# Redesigning a minibinder against a nucleotidyltransferase family protein

The target was a nucleotidyltransferase family protein from Actinomycetota.

Target sequence: MVDTPLDAGALLRHLHEAGVEHVVIGGLAVIAHGVQRFTNDLDICPAPDPENLRRLAALLEALGARQLGVGDFGEDEFPFDPRRPEELAEGGNFRLVTASGVLDLMQWIPGMPEDHAYPVLAADAVEGTAFGVPLKVCSLEHLRAMKRAADRPRDRQDLADLEAARAEG

Starting binder sequence: MKKLLEVAEEKLKKLELKIMLKGEETKEERILEKVLGFLIKVIKMVKGDPKEEIKEYFEFIKEAFPGNKELIKTIDELRKILD

The predicted pose of the binder on its target:
């Protein structure tokens, strides 16, 4: 297994320093809501405005990010490149390998409204500080909604763990 | 491979005609057009048997655009021909 261990702090600091607005979701959000578990990637929902997507695309280029799962196709031949802001703006979910681990960009998310997941997530996001930077984490209610909609075995486990963690608090 | 090319080309022609007749193109249709166009390019330009590369491409597309139901349906149909 060829893995770069996730350094969530490094990725979050890069996002902050680049001025990329985003909400943290997925496994790290589960951890932030009190569950002890391992996660191998950082899942974020970026703000959809063109200036934010330009900053995000530029950051991906600067990080040397490569798309996971594209096989042997060259970047100049492949039609979907999130390092080009106009292509990123067309939507899509992208898994990107970086020196600090896998960054998952989620623009369409089960359980969230189509085409406007970010405004809904951001409105109720829990704001805090971690790894020396400010961040926004999706609300527990939104996290549960996304996990119920995805409904994979891992998502069901996360829902159970989130319930158990709340009962202990 | 020849069958896959024929079906992909027919689907692309039908899509482009639909867009022309209604006078506008949605984001979902633009994505499907790009997907079909690249598939056709791969089949025509790659020497050897690109079967495994096409399977990986289909999986990437389904993961990238899971909310595009017409795209998913199209990929599933094309995958059956590939097998």
């Amino acid at each position: 297994m060829v893995d770069t261990p996730l350094d969530a702090g490094a990725l979050l600091r890069h996002l902050h320093e680049a001025g990329v607005e985003h909400v943290v979701i997925g496994g790290l959000a589960v951890i932030a809501h009190g569950v002890q578990r391992f996660t191998n990637d950082l899942d974020i929902c970026p703000a959809p405005d063109p200036e934010n997507l330009r900053r995000l695309a530029a950051l991906l280029e600067a990080l040397g990010a490569r798309q996971l799962g594209v096989g042997d196709f060259g970047e100049d031949e492949f039609p979907f490149d999130p390092r080009r802001p106009e292509e990123l703006a067309e939507g899509g979910n992208f898994r990107l390998v970086t020196a600090s681990g896998v960054l998952d960009l989620m623009q369409w998310i089960p359980g969230m409204p189509e085409d406007h997941a970010y405004p809904v997530l951001a409105a109720d996001a829990v704001e805090g500080t971690a790894f020396g930077v400010p961040l926004k984490v999706c609300s527990l209610e939104h996290l549960r909604a996304m996990k119920r909609a995805a409904d994979r075995p891992r998502d069901r486990q996360d829902l159970a763990d989130l319930e158990a963690a709340r009962a202990e608090g | 491979m020849k069958k896959l090319l024929e079906v992909a080309e027919e689907k692309l022609k039908k899509l482009e005609l639909k867009i022309m007749l209604k006078g506008e193109e949605t984001k979902e249709e633009r994505i499907l057009e790009k997907v079909l166009g690249f598939l056709i390019k791969v089949i025509k330009m790659v020497k050897g048997d690109p079967k495994e590369e096409i399977k990986e491409y289909f999986e990437f597309i389904k993961e990238a655009f899971p909310g595009n139901k017409e795209l998913i349906k199209t990929i599933d149909e094309l995958r059956k021909i590939l097998d």

Nothing was measured here; all structures and binding effects were computed predictions.

## Round 1: K41Y+G67Q

Judged against the starting sequence, the K41Y+G67Q variant's predicted hold on the target was looser. In binder helix 2, K41 had lacked a steady partner, whereas tyrosine hydrogen-bonded to target E77. At binder loop position 67, glutamine rested against target W108 and E114, where glycine had only grazed W108. These added contacts did not explain the loss, and the starting design remained the parent sequence.

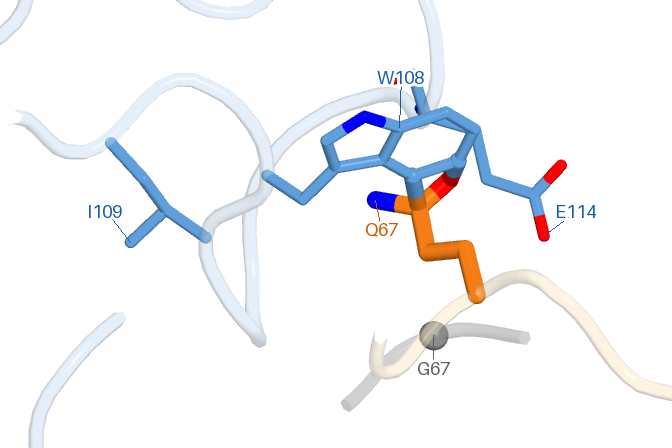
G67Q beside target W108, I109 and E114, with the old side chain gray, the new one orange and target residues blue. Dashes in these pictures mark polar contacts in a single prediction; the description keeps to bonds found in a majority of the models.

## Round 2: K34R+F60E

K34R+F60E, when placed in the parent sequence, shifted predicted binding very unfavorably. Binder K34, in helix 2, had lain against target F80 and formed a salt bridge with E90. Binder F60, in helix 3, had sat among target Q67, V70, F78, F80 and F94. The variant could not be placed reliably and was dropped. A carboxylate facing this largely nonpolar patch was a plausible cause, although the replacements were not separated.

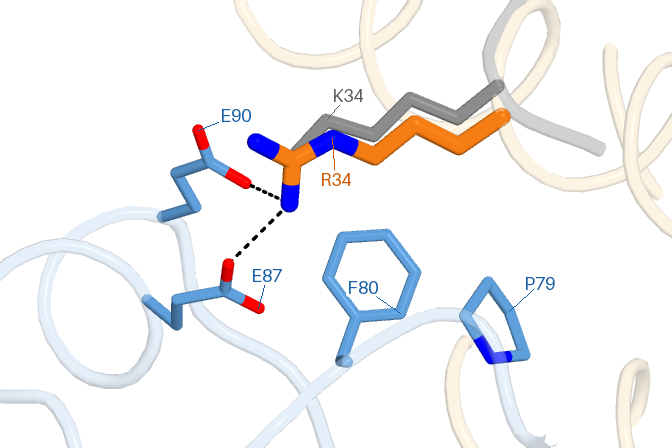
K34R with target P79, F80, E87 and E90.

## Round 3: K41Y+A64M

In the K41Y+A64M variant, the modelled bond with the target was far stronger than in the parent sequence. Binder A64, in helix 3, had offered only a main-chain hydrogen bond to target N93. Methionine kept that bond and reached target F78, F80 and F94, while binder Y41 settled against target E77. A flexible, nonpolar side chain suits such an aromatic cluster, and K41Y had been part of a loss in round 1, so methionine was the likelier contributor, though untested alone. Both replacements were carried forward.

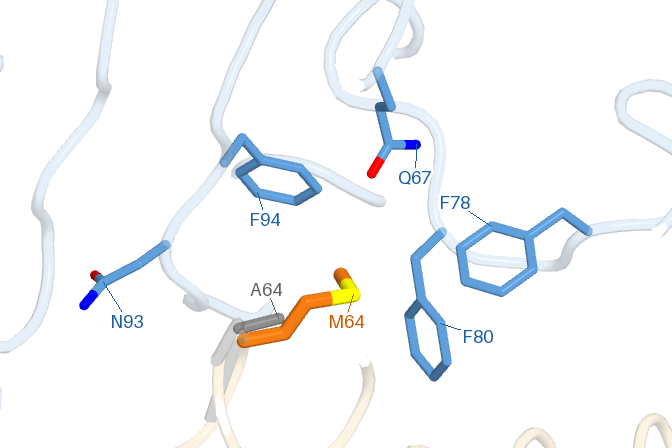
A64M with target Q67, F78, F80, N93 and F94.

## Round 4: F60Y+F65L

According to the structural model, F60Y+F65L greatly decreased binding. At binder position 60, tyrosine gained a hydrogen bond to target Q67 and kept V70 and F78, but lost F73. Binder F65, in the loop after helix 3, had covered target F80 and G92, whereas leucine merely brushed G92. The new polar bond apparently could not repay the lost aromatic packing, and the parent sequence was retained.

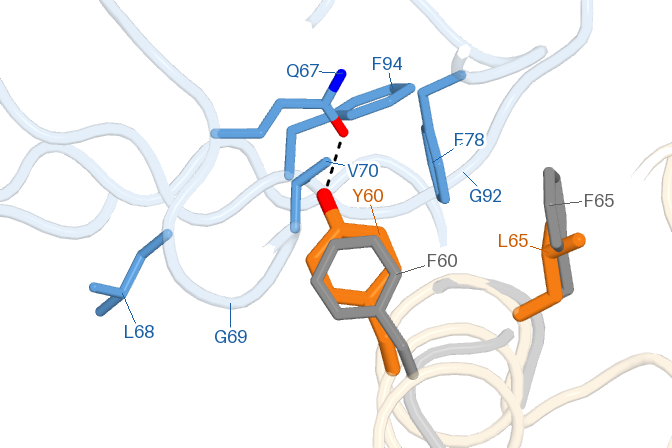
F60Y+F65L with target Q67, V70, F78, G92 and F94.

## Round 5: F38A+Y57V

Introducing F38A+Y57V into the binder decreased its predicted affinity. Binder F38, in helix 2, had spanned target F73, E77, F78 and P79, but alanine reached only E77 and P79. In binder helix 3, V57 still met target F73 and F78, as tyrosine had. Both replacements removed a ring, probably leaving these phenylalanines less well covered, and neither was kept.

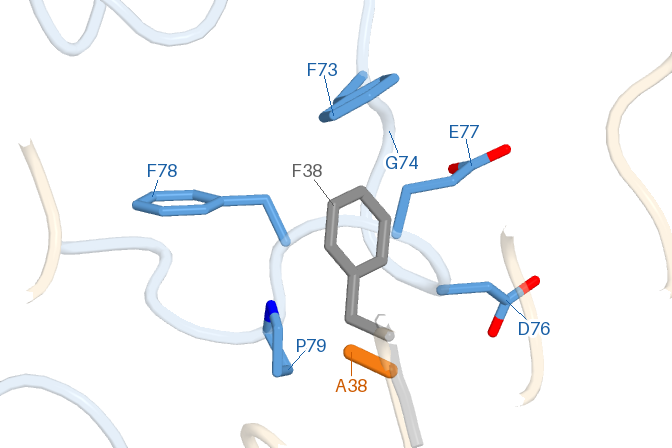
F38A with target F73, E77, F78 and P79.

## Round 6: K34R+Y57I

Compared with the parent sequence, the K34R+Y57I variant had a looser computed hold on the target. Arginine at binder position 34 stayed against target F80 but gave up lysine's salt bridge to E90 and its packing and backbone hydrogen bond with P79. At binder position 57, isoleucine kept target F73 and traded F78 for V70. Conserving charge had not conserved the contacts, though either replacement could have caused the loss. Both were discarded.

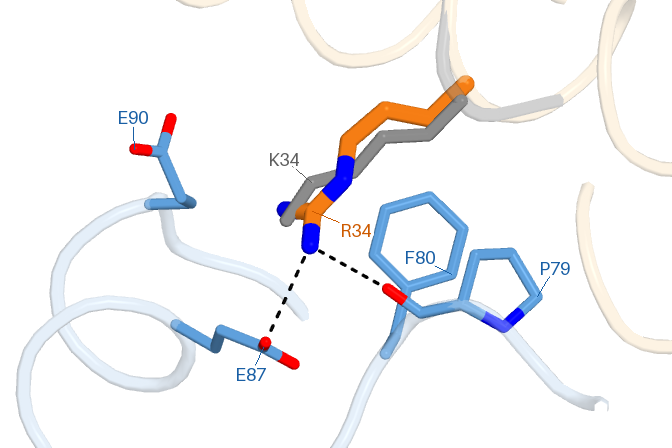
K34R near target P79, F80, E87 and E90.

## Round 7: K27I+M64A

Placed in the parent sequence, K27I+M64A shifted predicted binding unfavorably. Binder K27, in helix 2, had hydrogen-bonded to the backbone of target A89; isoleucine, with no side-chain donor, leaned on target E90 instead. Alanine at binder position 64 kept the main-chain bond to target N93 but no longer reached F78, F80 or F94. This supported the reading of round 3 without isolating methionine, and the parent sequence stood.

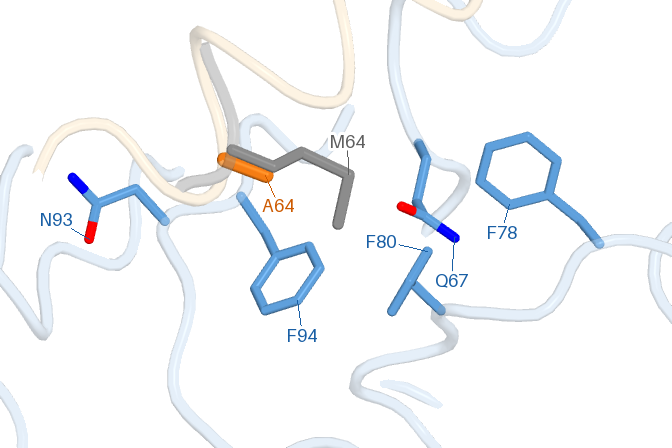
M64A with target F78, F80, N93 and F94.

## Round 8: F60Y+M64K

In the F60Y+M64K variant, the predicted bond with the target was much weaker than in the parent sequence. Both new side chains hydrogen-bonded to target Q67. However, binder Y60 lost phenylalanine's packing against target V70, F73 and F78, and binder K64 lost target F78 while remaining against F80 and F94. Poorer packing and a charge beside aromatic rings probably outweighed the polar gains, and the pair was rejected.

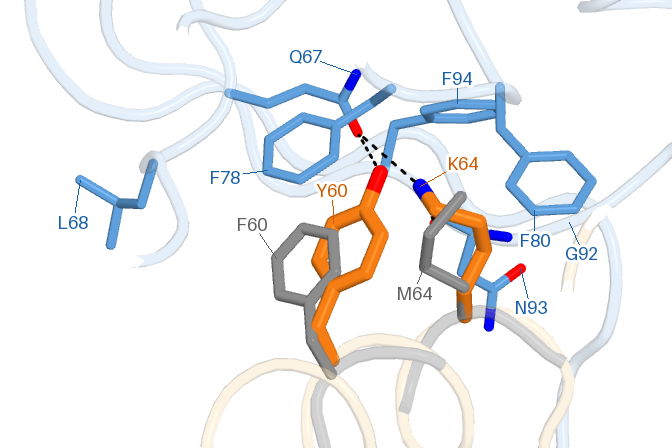
F60Y+M64K with target Q67, F78, F80, N93 and F94.

## Round 9: R30I+M64R

The structural model indicated that R30I+M64R sharply decreased binding. In binder helix 2, I30 touched target E90 without arginine's salt bridge. Binder R64 hydrogen-bonded to target Q67 and retained N93 and F94, but abandoned methionine's contacts with F78 and F80. As in round 8, a charge seemed ill suited to this site, although the lost salt bridge might also have mattered. Neither replacement was adopted.

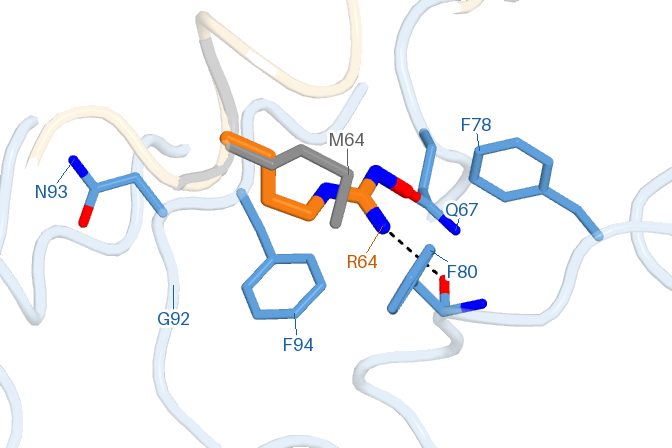
M64R with target Q67, F78, F80, N93 and F94.

## Round 10: I31V+M64H

Introducing I31V+M64H lowered the binder's expected affinity. In binder helix 2, V31 still met target F80, though with a shorter side chain. Binder H64 lay against target F80, G92, N93 and F94 and added a hydrogen bond to the N93 backbone, but missed F78. The rigid, polar ring may have fitted the cluster less well than methionine, or valine may have covered F80 less fully. The parent sequence was unchanged.

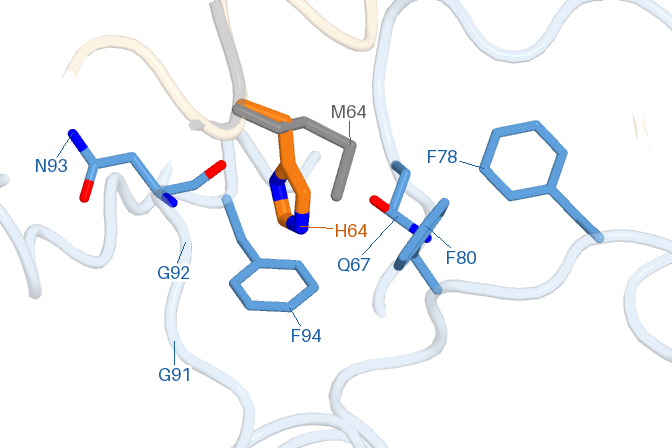
M64H with target F78, F80, G92, N93 and F94.

## Round 11: F65Y+G67E

Judged against the parent sequence, the F65Y+G67E variant's modelled hold was far looser. Binder Y65 kept phenylalanine's contacts with target F80 and G92. Binder G67 had only skimmed target W108 and E114, whereas glutamate pressed on W108 and brought its negative charge near E114. Repulsion was one possible cause, and the cost of burying tyrosine's hydroxyl another. The variant was set aside.

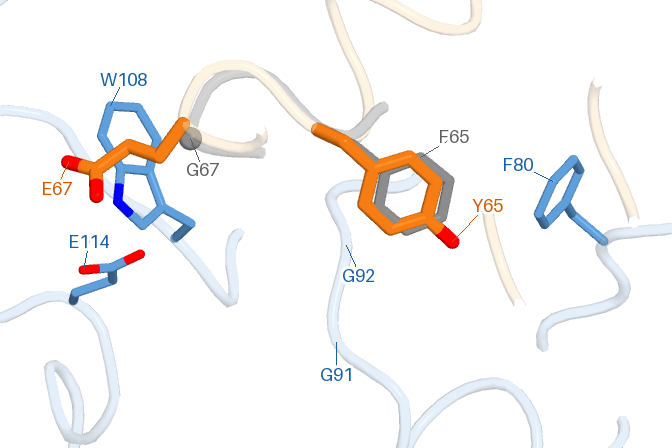
F65Y+G67E with target F80, G92, W108 and E114.

## Round 12: K27W+F65T

K27W+F65T, when placed in the parent sequence, caused a large unfavorable shift in predicted binding. No dependable bound arrangement emerged, so the new contacts were unknown. Tryptophan displaced the lysine that had bonded to the backbone of target A89, and threonine removed the ring that had covered target F80 and G92. The second loss echoed round 4, but either could have contributed. Neither replacement was kept.

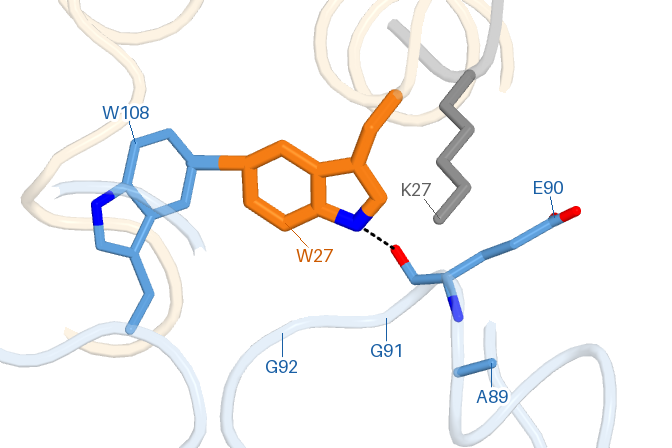
K27W with target A89, E90, G91, G92 and W108.

## Round 13: R30L+E56K

In the R30L+E56K variant, the computed bond with the target was stronger than in the parent sequence. Binder E56, in helix 3, had touched target F73 while lying near the similarly charged D72. Lysine rested against D72 instead, plausibly relieving repulsion. At binder position 30, leucine exchanged the salt bridge with target E90 for simple packing, suggesting that this bridge was dispensable and that M64R had been the larger problem in round 9. Both replacements entered the parent sequence, their separate effects unresolved.

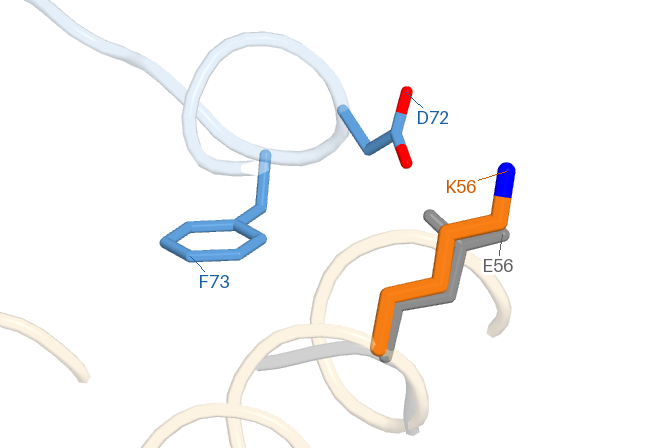
E56K with target D72 and F73.

## Round 14: Y57I+G67Q

According to the structural model, Y57I+G67Q decreased binding substantially. Binder I57 kept target F73 but lost F78, and binder F60 and I61 lost target F73 and F78, respectively. Unlike glycine, binder Q67 nestled against target W108 and E114 and hydrogen-bonded to the I109 backbone. These peripheral contacts apparently did not offset thinner central packing, and the pair was dropped.

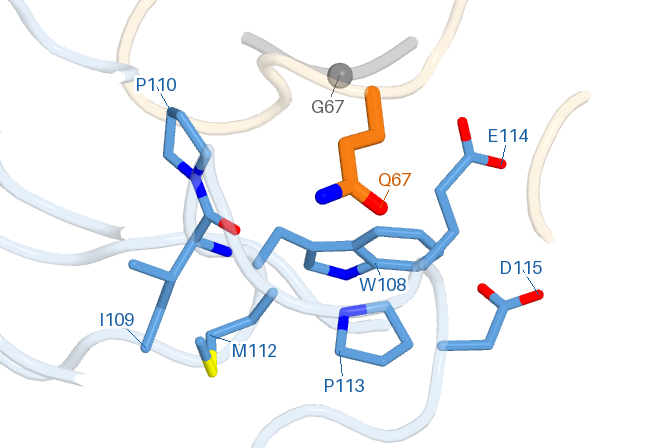
G67Q with target W108, I109, E114 and D115.

## Round 15: M64S+G67L

Introducing M64S+G67L into the binder greatly reduced its predicted affinity. Binder S64 added a hydrogen bond to the backbone of target N93 but surrendered methionine's contacts with F78, F80 and F94. Binder L67 reached further than glycine, lying against target W108, P110 and E114. Vacating the aromatic cluster probably hurt, as might losing glycine's backbone flexibility. The parent sequence was retained.

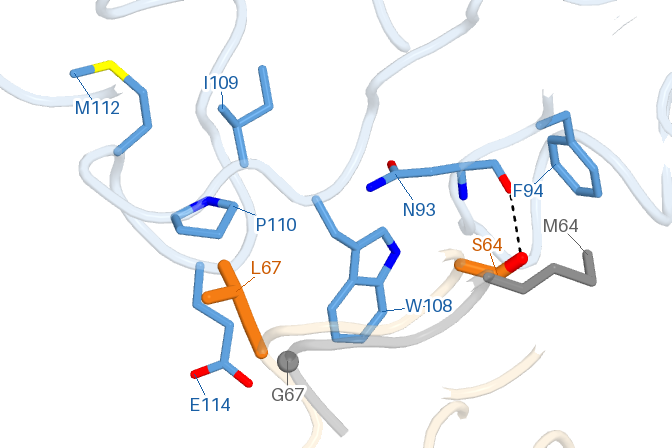
M64S+G67L with target N93, F94, W108, P110 and E114.

## Round 16: E53I+E63D

Against the parent sequence, the E53I+E63D variant's predicted hold was neither appreciably firmer nor looser. In binder helix 3, E53 had rested on target F73, whereas isoleucine only grazed D72 and F73. Binder position 63 made marginal contact with target N93 as either acid. Both positions appeared peripheral, and the replacements were not adopted.

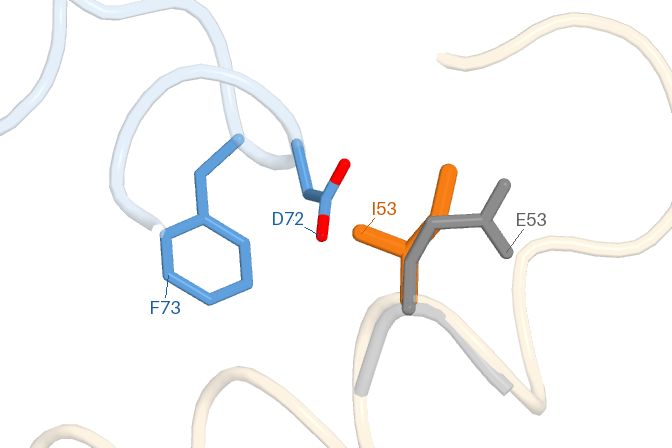
E53I with target D72 and F73.

## The final design and what the target favored

The best design carried R30L+K41Y+E56K+A64M, from rounds 3 and 13. It was predicted to bind far better than the starting sequence, with a confidently modelled interface.

Final binder sequence: MKKLLEVAEEKLKKLELKIMLKGEETKEELILEKVLGFLIYVIKMVKGDPKEEIKKYFEFIKEMFPGNKELIKTIDELRKILD

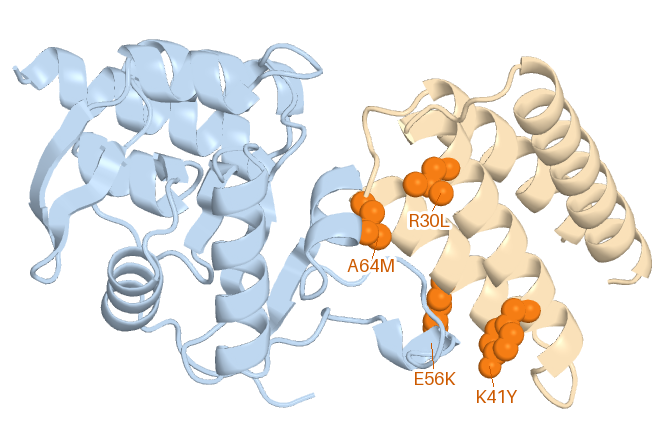
The final complex, with the target pale blue, the binder pale orange and side chains differing from the start as orange spheres.

The predictions favored broad nonpolar coverage of target F73, F78, F80 and F94. On the binder, this meant aromatic rings at F38, Y57, F60 and F65 and a flexible methionine at 64, supported by I31, V35 and I61. Around this core, the best design used binder K34 to engage target P79 and E90, binder K27 to bond with the backbone of target A89, and the main chain at binder position 64 to pair with target N93. Lysine at binder position 56, facing target D72, was favored together with leucine at 30, while the separate value of binder Y41 remained uncertain.

Because every replacement came in a pair, preferences at single positions were inferences. The predictions argued against shrinking the binder's core rings, placing polar or charged groups at positions 60, 64 or 65, replacing K34 or G67, and bringing acids near target D72 or E114. They generally did not reward extra hydrogen bonds gained at the expense of packing against the target's phenylalanines.